# Minibinder replacements against a pyridoxamine 5'-phosphate oxidase domain protein

The target was a pyridoxamine 5'-phosphate oxidase N-terminal domain-containing protein from the Terrabacteria group.

Target sequence: MNESELLELLGDARVATLATIRADGRVDLVPITFAFDDRVLVTAIDHKKKSTIELKRLDNIRQFPEVTLLVDHYDDQDWKQLWWVRVRGRAKVYESGKDYERALDILSDRYSQYREIRPKGPAIVIERTEVTGWKA

Starting binder sequence: GPKRLTEDEMLDIASRLGRELDSAEEEEYEEVADRLLEEALREAGGNIAAAYRIAHLMLIFIGEDLEPLVERMMQEIAAQ

Computed backbone of the complex, before any changes:
Amino acid sequence: MNESELLELLGDARVATLATIRADGRVDLVPITFAFDDRVLVTAIDHKKKSTIELKRLDNIRQFPEVTLLVDHYDDQDWKQLWWVRVRGRAKVYESGKDYERALDILSDRYSQYREIRPKGPAIVIERTEVTGWKA
Amino acid sequence: GPKRLTEDEMLDIASRLGRELDSAEEEEYEEVADRLLEEALREAGGNIAAAYRIAHLMLIFIGEDLEPLVERMMQEIAAQ
């Protein structure tokens, strides 16, 4: 499948799994909402931090910015509807400024939940380096 | 028919519940989580899988310090 076809599959998806790499080399997996514009994929942290504990995904990205995102579709009743898309890229964390606001605008275009209450935490901007996938 | 909540509808519920938990005072987290568990079941119309999915999606909208509470909610929903 070409990149355009893979991005079309992503266009209807609302939740992805984000993989980030810990300092010890182990993987953390978290669900995210996401949107994309050209070569960037964006996600955000909805809330301000209430404790001194930082989110593991943020710590992971800051020390090792290579990330992977997976969306898959399973239909138990029709295996001809199976597909998956995997995105690899380099992530940066923004907490304010022009790139931060642009990421939130991209998310708000796709999610009514972010139009109602704009995210208050950091944005994660992923510059896409690879898109791969399969469809039955 | 047997149509369940859409993913967008589940995100609507999960974002509201997650934001409510996030806005609570630390000493009230467990009481609020118990109330939100019952609310997830109500919003799902008693559908256990939908309530479980809603709680899972709450992880998108909460801080890491709240993950154990939401995971407990998921376990309790699954035990229904």

All structures and effects on binding described here were computed, and none was measured in a laboratory.

## Y29R and E64D

Binder Y29, in helix 2, hydrogen-bonded to target K50. Binder E64, in helix 4, rested against target L55 and K56, with a hydrogen bond to the K56 backbone and a salt bridge to its side chain. The mutant with Y29R and E64D was predicted to outbind the starting design and became the parent sequence.

R29 made no consistent contact, while the shorter D64 kept the L55 packing and backbone hydrogen bond, without the salt bridge in this model. These contacts did not explain the gain, and neither replacement could be credited alone.

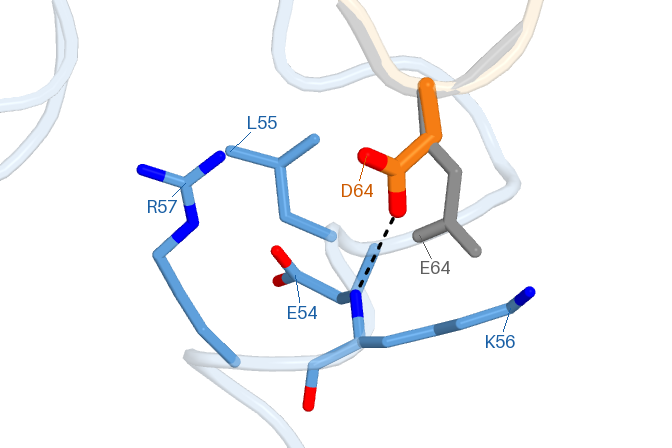
E64D beside target L55 and K56, with the old side chain in gray, the new one in orange and target residues in blue. In every panel, a dashed line is a polar contact in that particular model; only those that persist from model to model count as bonds in the text.

## F61S

Binder F61, in helix 3, lay against target D46 and Y114. With F61S included, the binder was expected to fall far short of the parent sequence.

No reliable bound arrangement emerged. Serine probably offered too little surface to fill the space the ring had occupied.

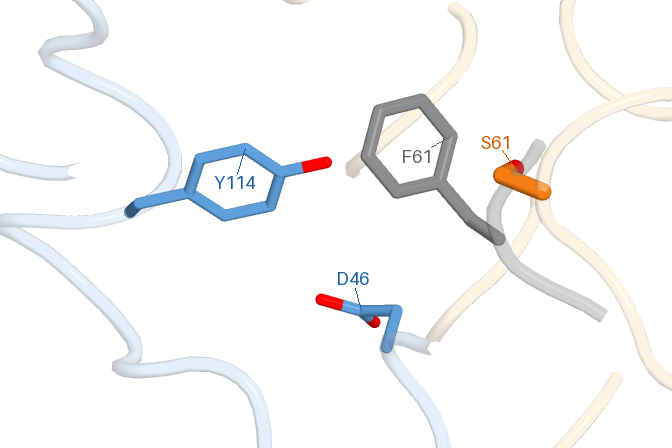
F61S laid onto the earlier design's pose, near target D46 and Y114.

## E7L and G63A

Binder E7, in helix 1, touched target R14 and V15 and hydrogen-bonded to the R14 backbone. Binder G63, in a loop, only grazed target H47 and L55. What E7L and G63A did to predicted binding was reduce it sharply from that of the parent sequence.

The mutant could not be placed confidently. Removing an acid near an arginine or restricting a flexible loop could each have been responsible.

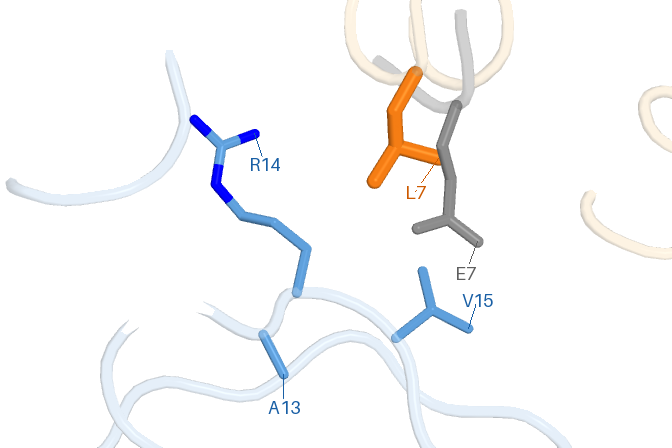
E7L near target R14 and V15.

## S15A and G63P

Binder S15, in helix 1, sat against target Q113, and binder G63 lay at the edge of target H47 and L55. The mutant with S15A and G63P underperformed the parent sequence in the prediction.

A15 kept the Q113 contact, P63 leaned on H47, and binder D12 gained packing with Q113. The added contacts did not account for the decline, though proline may have strained the loop.

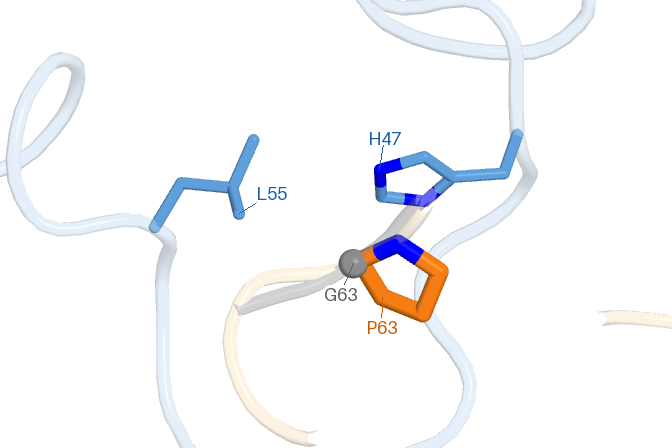
G63P beside target H47 and L55.

## E7M and D22N

Binder E7 met target R14 and V15, while binder D22, further along helix 1, rested on target H47. As long as E7M and D22N were included, modelled binding was far weaker than for the parent sequence.

There was no dependable pose to inspect. Both replacements removed a negative charge near basic parts of the target, a plausible cost that could not be divided between them.

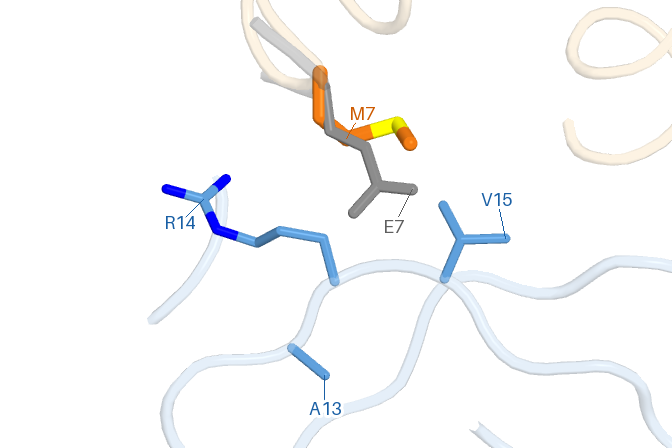
E7M near target R14 and V15.

## G63P

This mutant changed only binder G63, which brushed target H47 and L55. The predicted effect of G63P was to reduce binding relative to the parent sequence.

P63 again touched H47, but binder F61 lost its packing against target D46. Proline was therefore costly even without S15A, perhaps because its rigid backbone displaced the nearby aromatic residue.

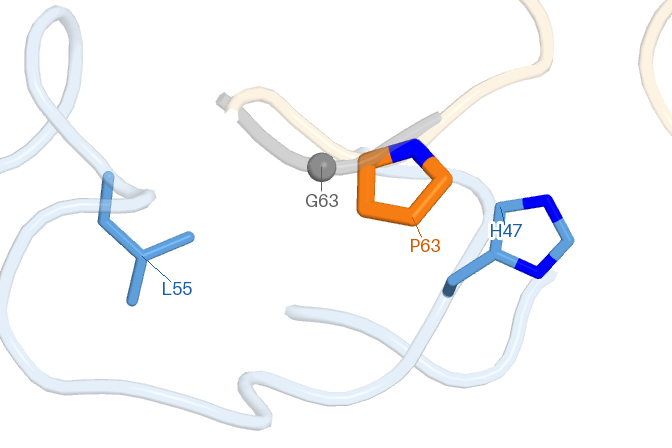
G63P next to target H47 and L55.

## F61W

Binder F61 presented its ring to target D46 and Y114. The binder with F61W was predicted to outbind the parent sequence, and the replacement was carried forward.

W61 retained both partners, and binder L59 came to rest on target P31. Together with the serine result, this suggested that the site rewarded a large aromatic surface.

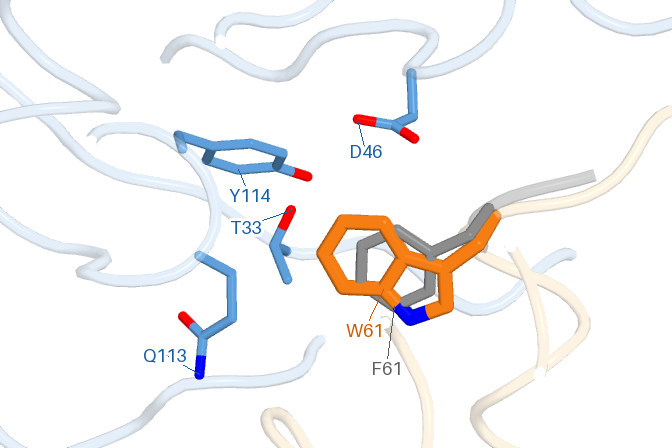
F61W among target T33, D46, Q113 and Y114.

## R19K

Binder R19, in helix 1, formed a salt bridge with target D46, hydrogen-bonded to the backbones of target Q113 and I117, and lay along I117. With R19K included, the binder was expected to bind far less well than the parent sequence.

K19 kept only the salt bridge, and binder E7 and L11 also lost contacts. Positive charge was apparently insufficient: arginine's broad guanidinium group can donate hydrogen bonds to spread-out partners that lysine's compact amine cannot span.

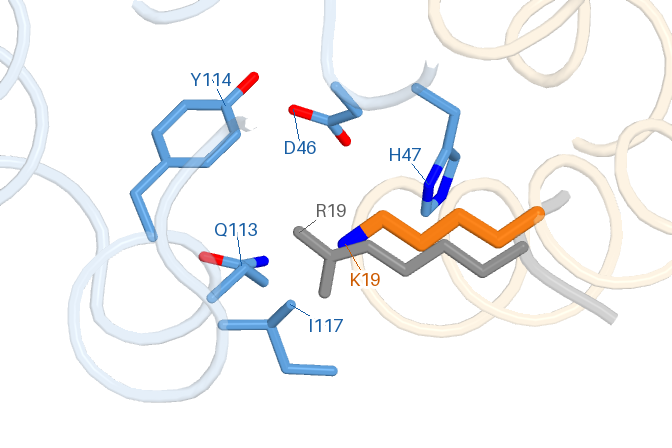
R19K near target D46, Q113 and I117.

## D12V

Binder D12, in helix 1, hydrogen-bonded to target Q113. What D12V did to computed binding was improve it, and this mutant became the parent sequence.

V12 only skimmed target S112 and Q113. Binder E7 lost its hydrogen bond to the target R14 backbone, and binder L11 lost contact with target Y111. The contacts did not explain the improvement, although valine may have avoided the cost of partly burying a charge.

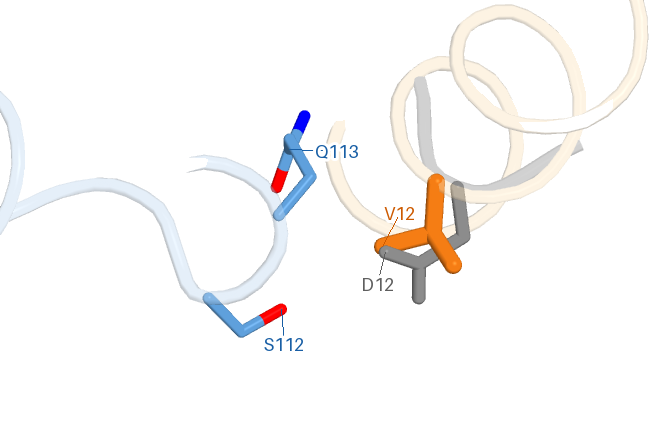
D12V beside target S112 and Q113.

## S23W and I62V

Neither binder S23, in helix 1, nor binder I62, in the loop after helix 3, had a lasting target contact. The mutant with S23W and I62V outbound the parent sequence in the prediction, and both replacements were kept.

W23 settled against target K48, while V62 lightly touched target H47. New hydrogen bonds joined binder D22 to the target K48 backbone, binder W61 to target D46, and the binder G63 backbone to H47. An indole suits the long hydrocarbon stretch of a lysine, but the smaller valine may equally have helped the loop settle.

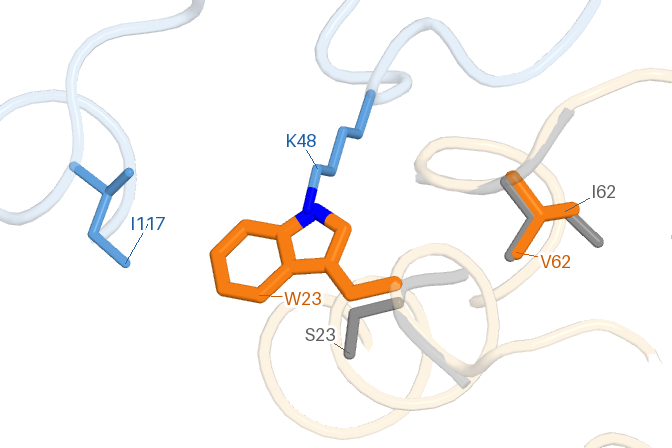
S23W and I62V, with target K48 and I117.

## S15N and D22N

Binder S15 touched target Q113. Binder D22 now lay against target H47 and hydrogen-bonded to it and to the target K48 backbone. As long as S15N and D22N were included, predicted binding trailed the parent sequence by a wide margin.

N15 kept the Q113 contact and added a hydrogen bond to target D46, but N22 made only glancing contacts. Binder R19 lost its bond to the Q113 backbone, and binder W61 switched its hydrogen bond from D46 to target Y114. N15 may have competed for D46, or neutral N22 may have held the target loop poorly.

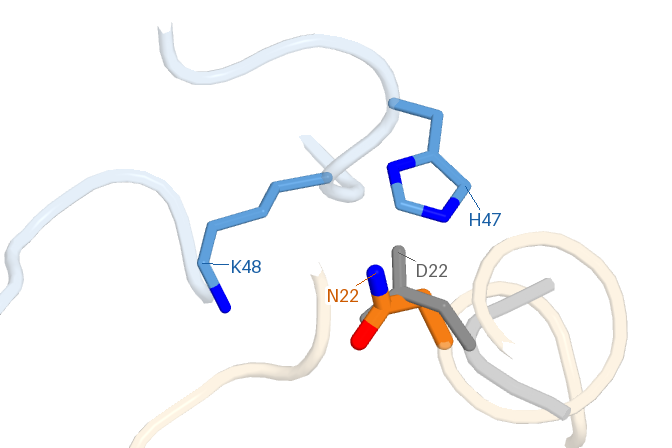
D22N near target H47 and K48.

## D22K and D64Y

Binder D22 held target H47 and K48. Binder D64 touched target L55 and bonded to the target K56 backbone, and in the current parent sequence it also formed a salt bridge with K56. The modelled effect of D22K and D64Y was a large reduction in binding.

No trustworthy complex was obtained. Both acids had faced lysine-bearing loops or helix ends, so charge reversal at one and loss of charge at the other could both have hurt.

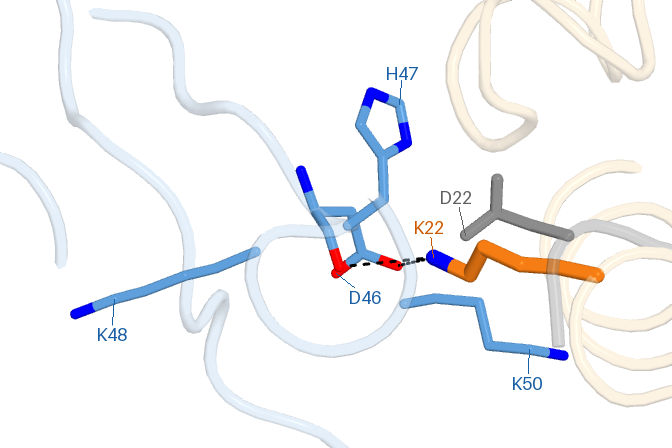
D22K near target H47, K48 and K50.

## D64F

This mutant replaced only binder D64, the partner of target L55 and K56. The binder with D64F was predicted to underperform the parent sequence severely.

F64 kept the L55 packing but neither polar link to K56. Binder E7 also lost target R14, and binder W61 lost target Y114. Hydrophobic contact apparently could not substitute for a carboxylate here.

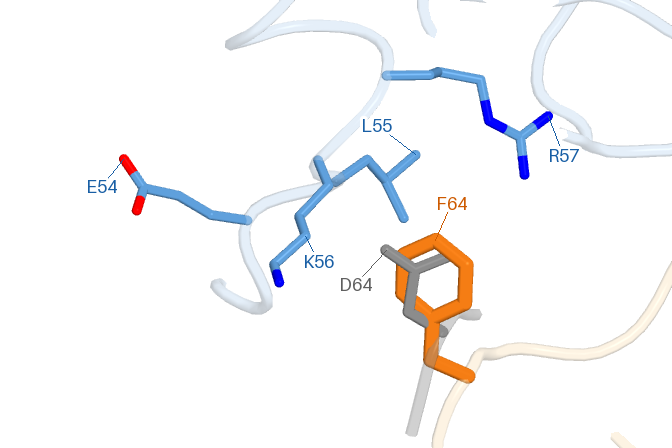
D64F beside target L55 and K56.

## W23A and W61F

Binder W23 covered target K48. Binder W61 touched target T33, D46 and Y114 and hydrogen-bonded to D46. With W23A and W61F included, the binder was expected to lag far behind the parent sequence.

A23 had no stable contact, and F61 kept only the packing with D46 and Y114. Binder D22 lost its hydrogen bonds, despite added packing by binder R19 and I60. The result fitted the earlier preference for W61 over F61, but left the share of W23 unresolved.

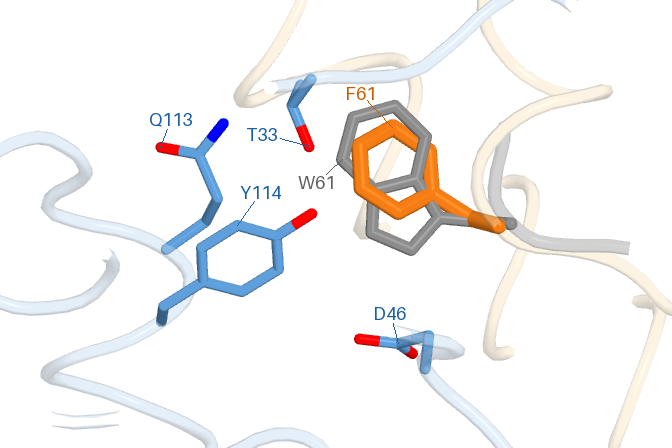
W61F among target T33, D46 and Y114.

## D8A

Binder D8, in helix 1, formed a salt bridge with target R14. What D8A did to predicted binding, relative to the parent sequence, was weaken it greatly.

A8 merely grazed target Q113, and the contacts of binder E7 with R14 and binder W61 with target Y114 disappeared. The salt bridge may have helped position the whole helix.

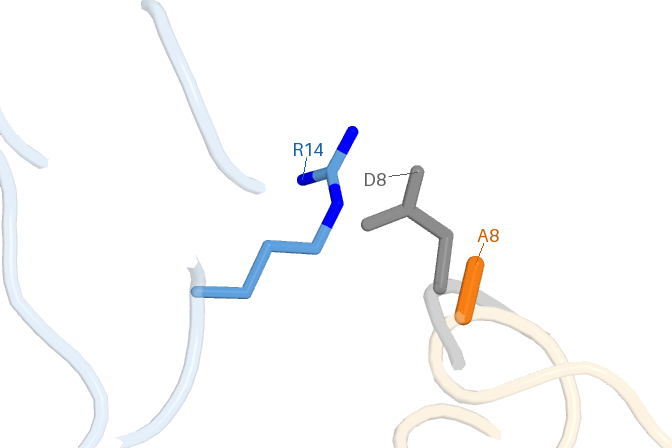
D8A near target R14.

## R19E

Binder R19 linked target D46 with the backbones of target Q113 and I117. The mutant with R19E fell far below the parent sequence in computed binding.

E19 found no consistent partner, and binder S15, D22 and W61 each lost a contact. Glutamate was probably repelled by D46 and, like lysine, could not reproduce arginine's backbone hydrogen bonds.

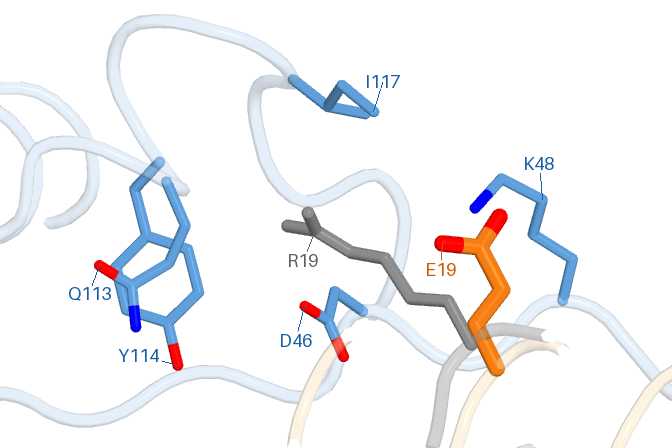
R19E near target D46, Q113 and I117.

## L59V and D64S

Binder L59, in helix 3, rested on target P31, and binder D64 engaged target L55 and K56. As long as L59V and D64S were included, the binder was predicted to be much weaker than the parent sequence.

V59 still touched P31, but S64 shifted to target I53 and made a backbone hydrogen bond to target E54. Binder D22 and G63 lost their hydrogen bonds to target H47. Losing K56 was a likely cause, as with D64F, though valine's poorer fit to a helix may have contributed.

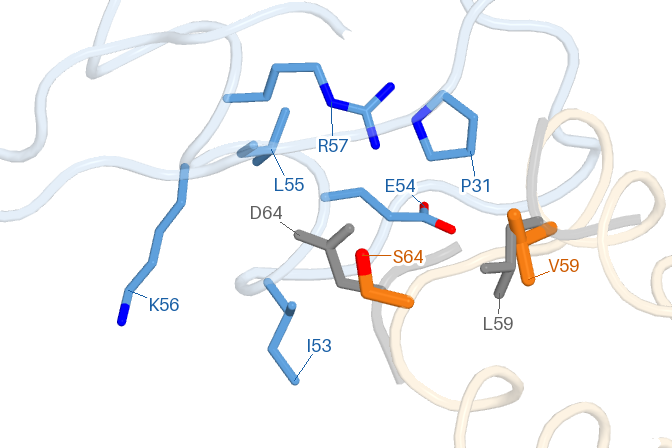
D64S and L59V, with target P31, I53, E54, L55 and K56.

## D8E

Binder D8 paired its charge with target R14. The predicted effect of D8E was to reduce binding relative to the parent sequence, though less drastically than D8A.

E8 kept the salt bridge, yet binder E7 again lost R14 and binder W61 lost target Y114. Charge seemed to preserve part of the interaction, while the longer side chain may have shifted the helix.

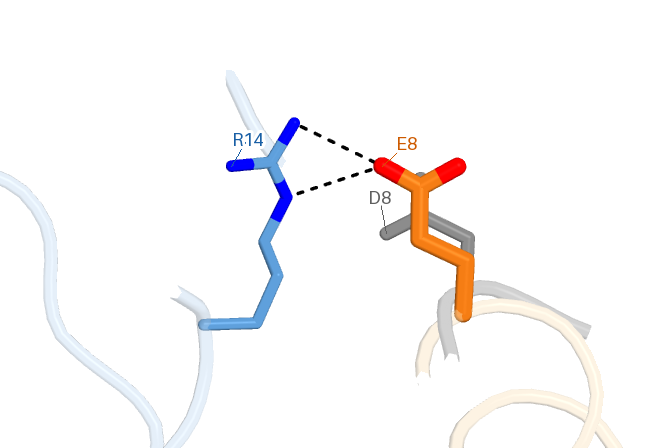
D8E beside target R14.

## The resulting design

The best design carried D12V, S23W, Y29R, F61W, I62V and E64D. It was predicted to bind far better than the starting design, with a confidently modelled interface.

Final binder sequence: GPKRLTEDEMLVIASRLGRELDWAEEEEREEVADRLLEEALREAGGNIAAAYRIAHLMLIWVGDDLEPLVERMMQEIAAQ

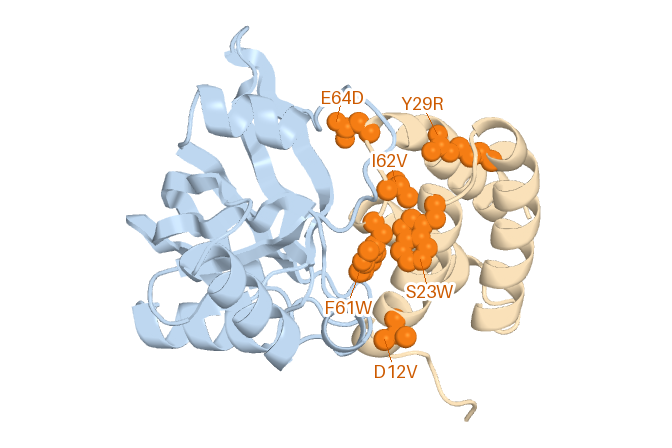
The final complex, with the target in pale blue, the binder in pale orange and side chains that differ from the start as orange spheres.

## What the target wanted from a binder

The predictions favored an interface built around target D46. This called for arginine at binder position 19, which also reached the target Q113 and I117 backbones, and tryptophan at binder position 61, which also touched target T33 and Y114. Hydrophobic binder residues L11, L57, L59 and I60 covered target V15 and the P31 to T33 strand, although none was tested alone.

Around this core, the predictions favored acids facing basic target residues: binder D8 at target R14 and binder D64 at target K56. Binder E7 at R14, D22 at target H47 and W23 at target K48 also looked useful, but were changed only in pairs. Valine was preferred to aspartate at binder position 12.

The binder replacements to avoid, according to the predictions, were lysine or glutamate at 19, serine at 61, proline at 63, phenylalanine at 64, and alanine or glutamate at 8. Keeping the charge was not enough at 8 or 19, where side-chain length and shape also appeared to matter.